# Substitutions in a nanobody against a Cryobacterium tetratricopeptide repeat protein

A phenylalanine projects from a helical face of the target, a tetratricopeptide repeat protein from Cryobacterium, with small and aliphatic side chains beside it and charged ones farther out. Every structure and binding effect described here is computed, not measured.

Target sequence: MHEWTRLAAYARQHRGKVYFDQGNFDGALADFTAAVFLREKDGADADELDSSLLAVAVVESHIAARGLPA

Starting nanobody: EVQLVESGGGLVQPGGSLRLSCAASGFTFSAYFMSWVRQAPGKGLEWVATISDDSDLIDYVDSVKGRFTISRDNAKKSLYLQMNSLRAEDTAVYYCAKGGYYATASRLDYRGQGTLVTVSS

This is the structural model for those sequences.
């Protein structure tokens, strides 16, 4: 169970990075959020969880910027 | 603007069932994890359930496992909570929330008025 969860979180983190590089911020958000969810559930180490939390925060800032004038 | 509108609450007897609905607008619903949270009278906010954007990741607080089912319909921008085998301790105002950090209800974006569920013992 934990090995499958760790692999799923890793896959979501990496696909999220691909979506982010493509400018698909909605897809990236979903994948990074999934990585956070899975890593919290698995009890991942702080570095892995913090990486996913940072990715969510970064992509959220890009989504918020879409609503700014200019 | 983000809007979340809950409905489906009511008064039921113990052992009864209710189905809660949440209508979402103002954001890309299909990109977000969604959650249900609840607040019993005089108590703090409690996380109940979370569902991923495509419904492939679901979790519940232990006290409702096997009795409640979270679901969503992305085409209708709607979130649901089927509540079966209701107990007095399920009495609360239930809120739909945008976000998916399970076990951290205080980080979830809940904005609606909630829907009251009363289970009379």
């Amino acid at each position: 169970m934990h090995e499958w969860t760790r692999l799923a979180a890793y896959a979501r983190q990496h696909r999220g990075k691909v979506y982010f590089d493509q400018g698909n911020f909605d897809g990236a958000l979903a994948d990074f959020t999934a990585a956070v969810f899975l890593r919290e559930k698995d009890g991942a180490d702080a570095d892995e969880l913090d990486s996913s939390l940072l990715a969510v925060a970064v992509v959220e800032s890009h989504i918020a910027a879409r609503g700014l004038p200019a | 603007e983000v809007q979340l509108v809950e409905s489906g609450g009511g008064l039921v007897q113990p052992g009864g069932s209710l189905r809660l609905s949440c209508a979402a607008s103002g954001f890309t619903f299909s990109a977000y994890f969604m959650s249900w949270v609840r607040q019993a009278p005089g108590k703090g906010l409690e996380w109940v359930a979370t569902i991923s954007d495509d419904s492939d990741l679901i979790d519940y607080v232990d006290s409702v496992k096997g009795r409640f089912t979270i679901s969503r319909d992305n085409a209708k921008k709607s979130l649901y909570l089927q509540m079966n085998s209701l107990r007095a301790e399920d009495t609360a105002v239930y809120y739909c929330a945008k976000g998916g950090y399970y076990a951290t209800a205080s980080r979830l974006d809940y904005r609606g008025q909630g829907t009251l569920v009363t289970v009379s013992s």

Numbering is sequential along each chain and follows no antibody scheme. Initially, binder F33, T50, L57 and D59 surround that phenylalanine, target F37. Each step modifies the parent, the best design so far.

## 1. D59→E/Y102→G/S106→R

Binder D59 rests against target F37 and forms a salt bridge with K41. In CDR3, Y102 grazes target E40 and K41, and S106 has no stable contact. The substitutions are predicted to spare affinity, and the parent is retained. E59 keeps the aspartate's partners, as suits a slightly longer acid. G102 only brushes target E40, which gains a hydrogen bond from the backbone of binder A103, and R106 stays unengaged.

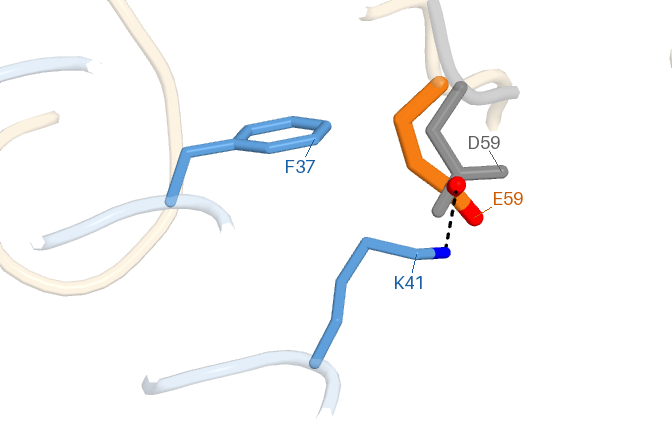
D59→E beside target F37 and K41, with the old side chain gray, the new one orange and target residues blue. Dashes in these pictures mark polar contacts in a single prediction; a bond that most other predictions lack is treated as absent in the text.

## 2. T50→Q

T50, in the binder's CDR2, lies against target F37. With T50→Q, the modelled association seems to deteriorate. The variant cannot be placed reliably on the target, perhaps because a longer polar side chain crowds the ring.

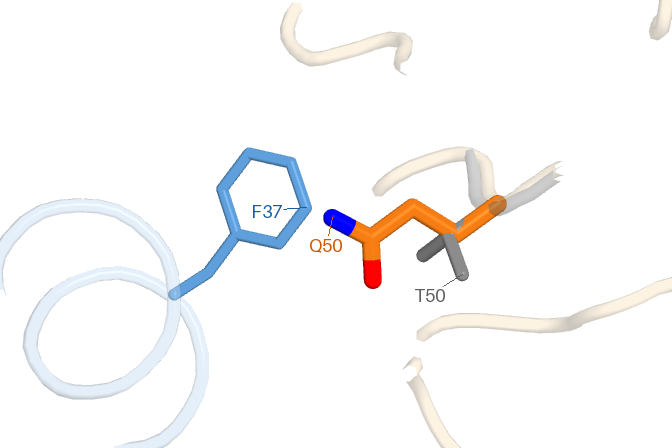
T50→Q near target F37, with the variant superimposed on the parent's pose.

## 3. F33→L/T50→K/I58→R

Binder F33, in CDR1, covers target T33, A34 and F37. T50 also meets that ring, while I58 skims target F37 and K41. Together, these substitutions tend to worsen predicted binding. No dependable binding mode emerges. Losing an aromatic face and putting a charge beside F37 are both plausible costs.

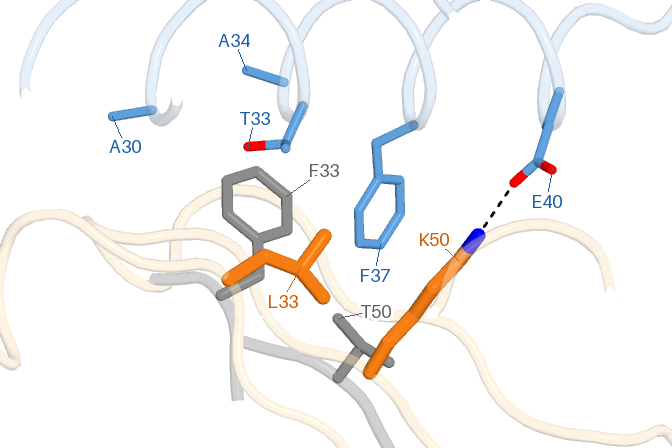
F33→L and T50→K with target A30, T33, A34, F37 and E40.

## 4. A31→L/F33→W/D56→Y

Binder A31 touches target D26, F33 covers the patch around target A34, and D56 pairs with target R12. The computed verdict on binding is unfavorable. The new contacts are uncertain. Every replacement adds bulk, and tyrosine cannot form the salt bridge, so crowding or lost charge pairing may be responsible.

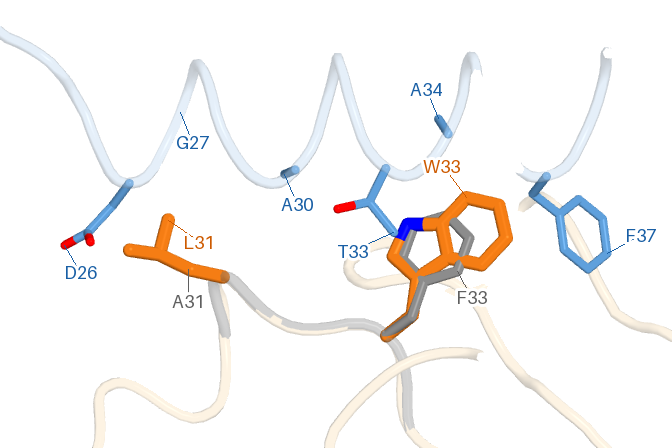
F33→W and A31→L overlaid on the parent's pose, near target D26, T33, A34 and F37.

## 5. Y32→E

Binder Y32 leans on target L29. In short, Y32→E pushes predicted binding downward. Although the variant's placement is unresolved, a carboxylate is probably a poor substitute for an aromatic ring against leucine.

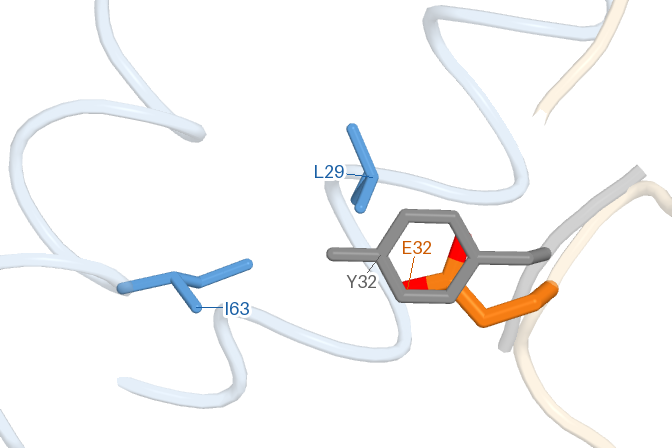
Y32→E with target L29 and I63.

## 6. F33→L/D59→W/G100→E

Binder F33 and D59 flank target F37, which G100 only brushes, and D59 also pairs with target K41. The substitutions compromise predicted affinity. The model finds no convincing arrangement. Removing the acid that faces K41 and reducing the cover over F37 could each contribute, as could the new charge in CDR3.

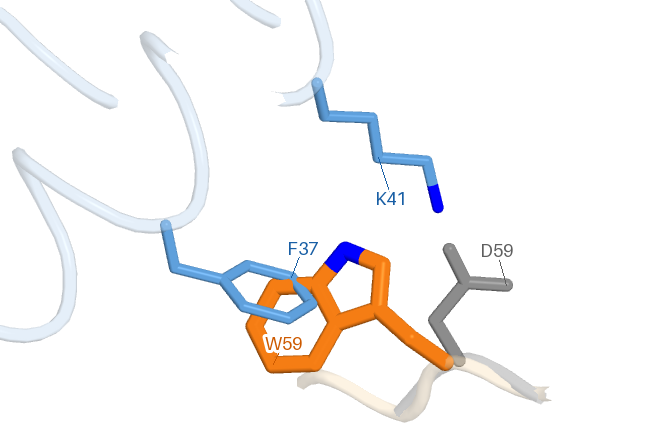
D59→W near target F37 and K41, with the variant placed in the parent's pose.

## 7. T28→I/A31→F/Y101→L

Binder T28 and A31 sit against target D26, and binder Y101 meets target V36. With these substitutions, the computed association appears to weaken. The contacts cannot be assigned, but larger hydrophobic groups would be poor neighbors for an aspartate, and leucine may lack the tyrosine's reach.

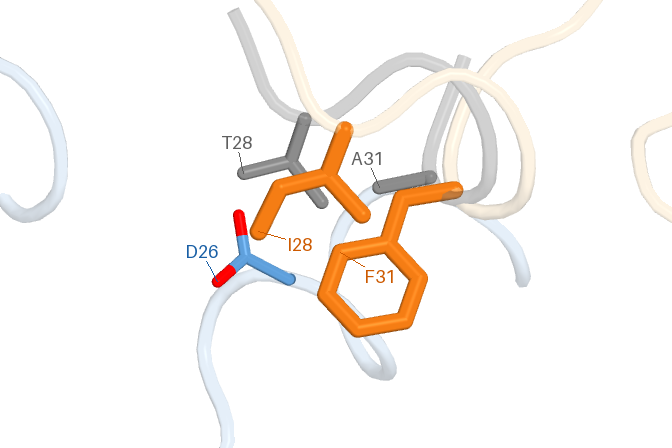
A31→F and T28→I beside target D26.

## 8. F33→I/D54→G/Y102→D

Binder F33 spans target T33, A34 and F37, whereas D54 has only marginal contact with target R12, and Y102 with target E40 and K41. This combination is expected to worsen binding. No well-defined complex results. Branched isoleucine may cover the helix less well than a flat ring, and target E40 may repel the new aspartate.

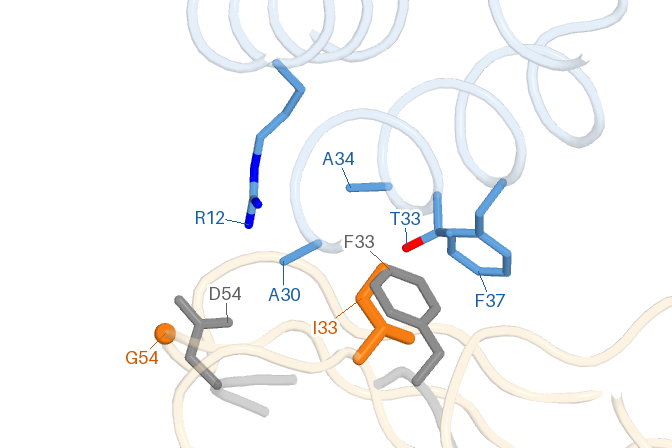
F33→I and D54→G with target R12, A30, T33, A34 and F37.

## 9. D59→I

Binder D59 contacts target F37 and pairs with K41. Evaluated alone, D59→I is predicted to be unfavorable for binding. The bound geometry is uncertain. Because glutamate is tolerated in step 1, the likely cost is the missing negative charge opposite the lysine.

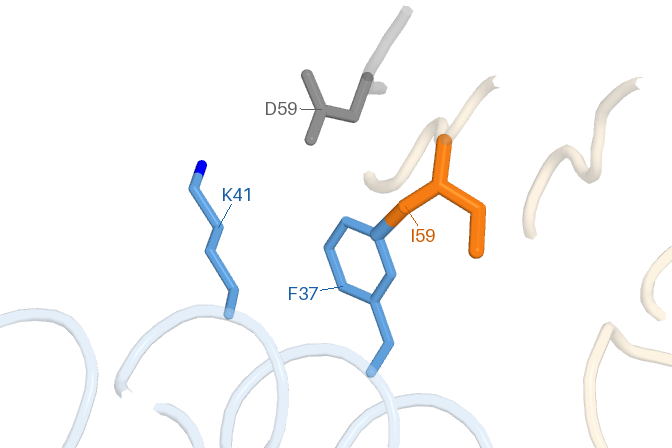
D59→I with target F37 and K41.

## 10. G100→N

G100, in the binder's CDR3, scarcely reaches target F37. Essentially, G100→N moves predicted binding nowhere, and the starting design remains the parent. N100 grazes target T33 and V36, while binder T28 loses its contact with target D26. There seems to be room for a side chain here, though asparagine adds little.

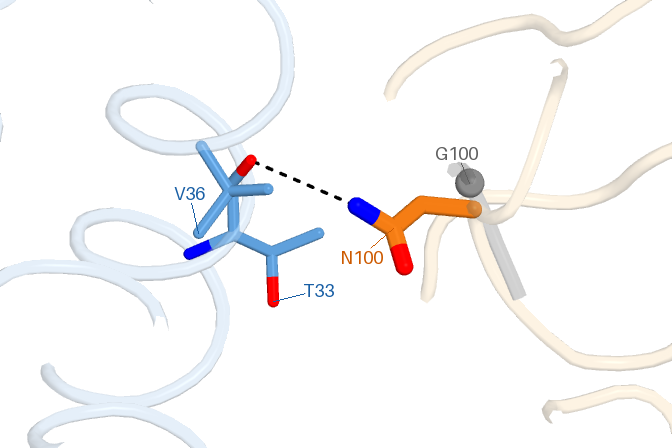
G100→N with target T33 and V36.

## 11. G99→F/S106→R/R107→K

Binder G99 and S106 make no lasting contact, and R107 just reaches target L53. These CDR3 substitutions greatly boost predicted affinity, and the variant becomes the parent.

F99 now presses against target T33 and F37. R106 lies along the same ring and forms a salt bridge with target E40, while K107 has no stable partner. Elsewhere, binder T28 gains a hydrogen bond to target D26, D53 a salt bridge to target R12, and Y101 a contact with target T33, although D59 draws away from F37.

Phenylalanine probably fills space that glycine leaves empty, and arginine offers both a flat packing surface and a complementary charge. No single substitution can be credited. R106 finds no partner in step 1, which suggests that its role depends on the surrounding loop.

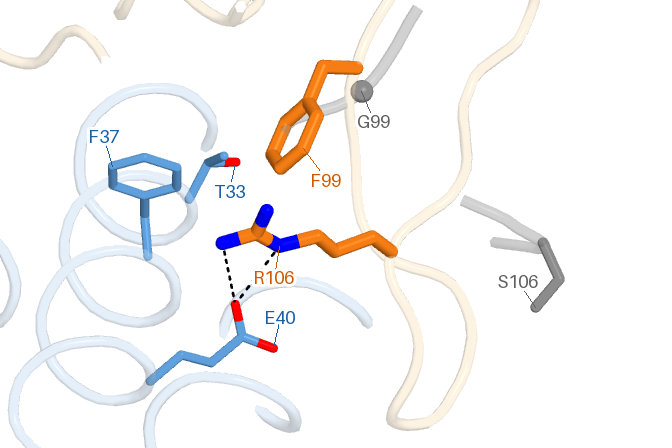
G99→F and S106→R with target T33, F37 and E40.

## 12. S30→G/L57→W/A103→V

Binder L57 nestles among target A34, F37 and L38, while S30 and A103 lightly touch target A30 and L53, respectively. With these substitutions, the modelled association deteriorates sharply. The binder has no reliable orientation. Tryptophan may be too large for the leucine's niche, though its effect is not isolated.

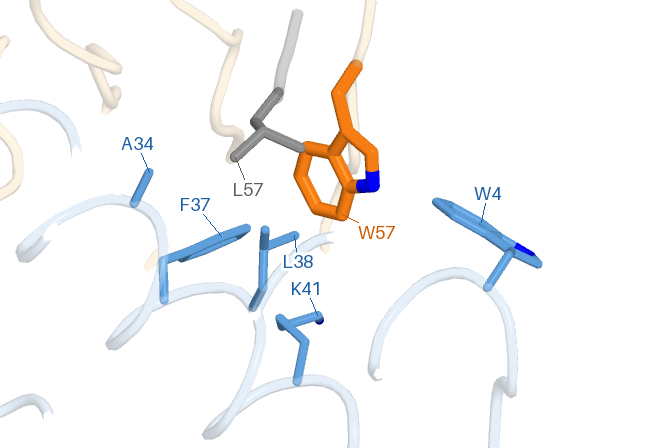
L57→W with target W4, A34, F37, L38 and K41.

## 13. Y32→S/F99→Y/A103→S

Binder Y32 contacts target L29, F99 contacts target T33 and F37, and A103 skims target L53. This set tends to worsen predicted binding severely. The interface is unresolved. Serine removes the ring at position 32, as glutamate does in step 5, and the hydroxyl of Y99 may be buried without a partner.

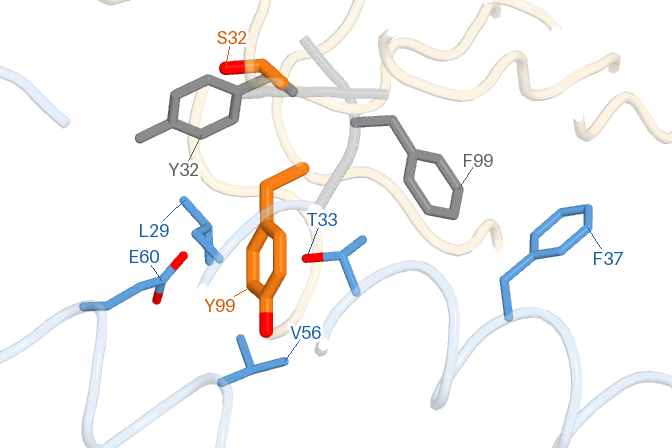
F99→Y and Y32→S with target L29, T33, F37, V56 and E60.

## 14. F33→W

Binder F33 still covers target T33, A34 and F37. The computed call on F33→W is strongly unfavorable. W33 touches the same residues, and binder D59 engages target F37 and K41. However, binder T28 loses both its packing and its hydrogen bond with target D26, and D53 loses its salt bridge to target R12. The larger ring may tilt the nanobody away from that end of the site.

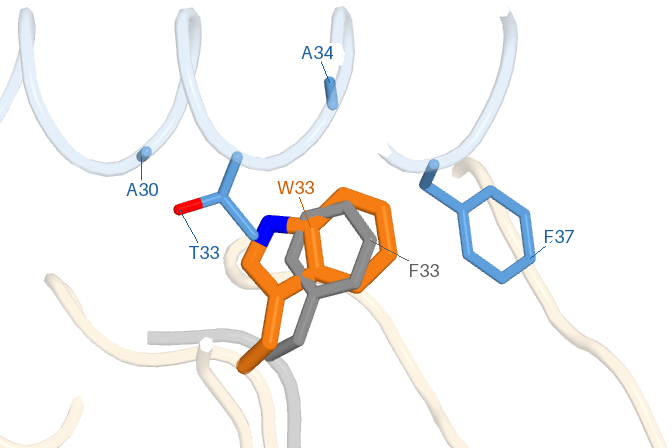
F33→W with target A30, T33, A34 and F37.

## 15. A31→G/F33→M/Y101→F

Binder A31 meets target D26, and F33 covers the central patch. Y101 lies against target T33, V36, E40 and L53, forming a hydrogen bond to E40. Overall, the substitutions push predicted binding far downward. No trustworthy complex is obtained. Each removes something potentially useful: a methyl group, an aromatic ring or a hydroxyl.

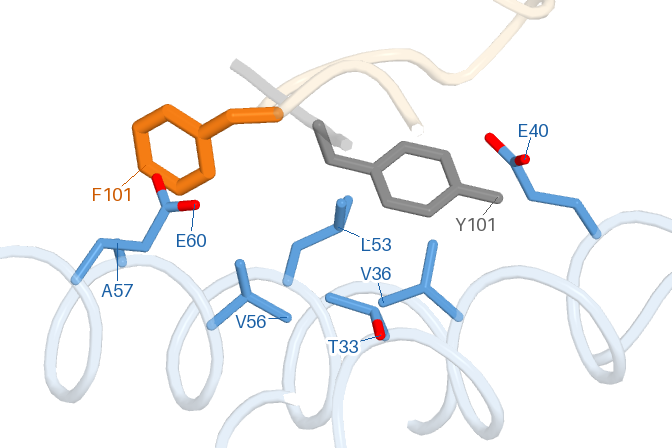
Y101→F with nearby target residues, including T33, V36, E40 and L53.

## 16. D59→E

In this parent, binder D59 only grazes target F37. The substitution raises predicted affinity and is carried forward. E59 settles against F37 and forms a salt bridge with target K41, while binder D56 loses its bridge to target R12. The extra methylene probably supplies reach that this parent needs. In step 1, where the same change comes with others and the result is neutral, aspartate already reaches both partners.

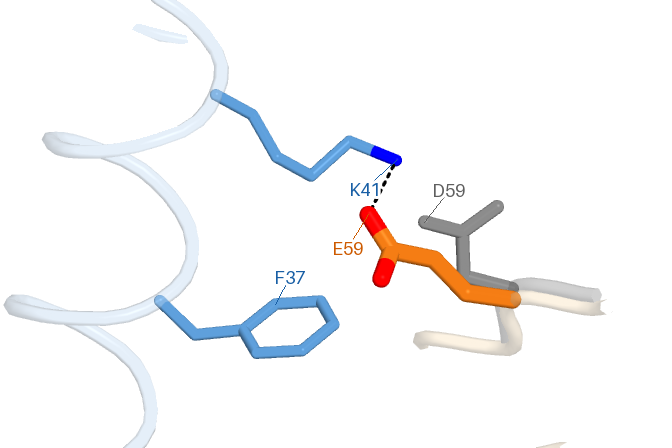
D59→E with target F37 and K41.

## Final design and target preferences

The best design carries D59→E/G99→F/S106→R/R107→K and is predicted to bind far better than the start, with moderate confidence in its modelled interface.

Final sequence: EVQLVESGGGLVQPGGSLRLSCAASGFTFSAYFMSWVRQAPGKGLEWVATISDDSDLIEYVDSVKGRFTISRDNAKKSLYLQMNSLRAEDTAVYYCAKFGYYATARKLDYRGQGTLVTVSS

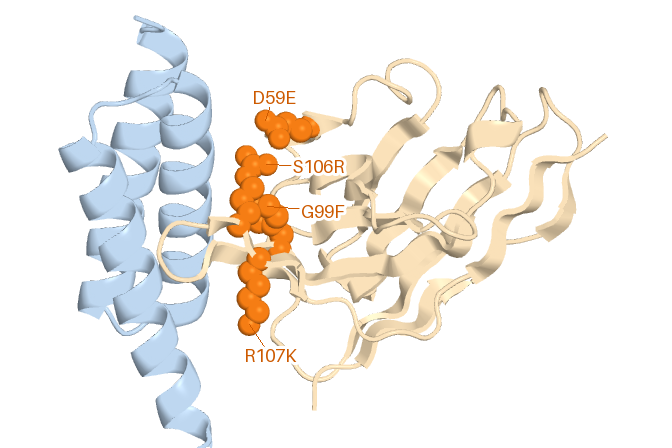
The final complex, with the target pale blue, the binder pale orange and side chains that differ from the start as orange spheres.

The predictions favor enclosing target F37 with closely fitted side chains: phenylalanines at binder positions 33 and 99, leucine at 57, and the long arms of E59 and R106. Around this core they favor complementary charges, with binder E59 facing target K41, R106 facing target E40, and D53 and D54 facing target R12. Binder Y32 covers target L29, while T28 and Y101 combine packing with hydrogen bonds to target D26 and E40, respectively.

Single substitutions argue against tryptophan at binder position 33, glutamine at 50, glutamate at 32 and isoleucine at 59. Combined ones caution, less firmly, against extra bulk at 31 or 57, nonaromatic residues at 33 and replacing Y101. Overall, the models favor filling empty space beside target F37 over enlarging side chains that already fit.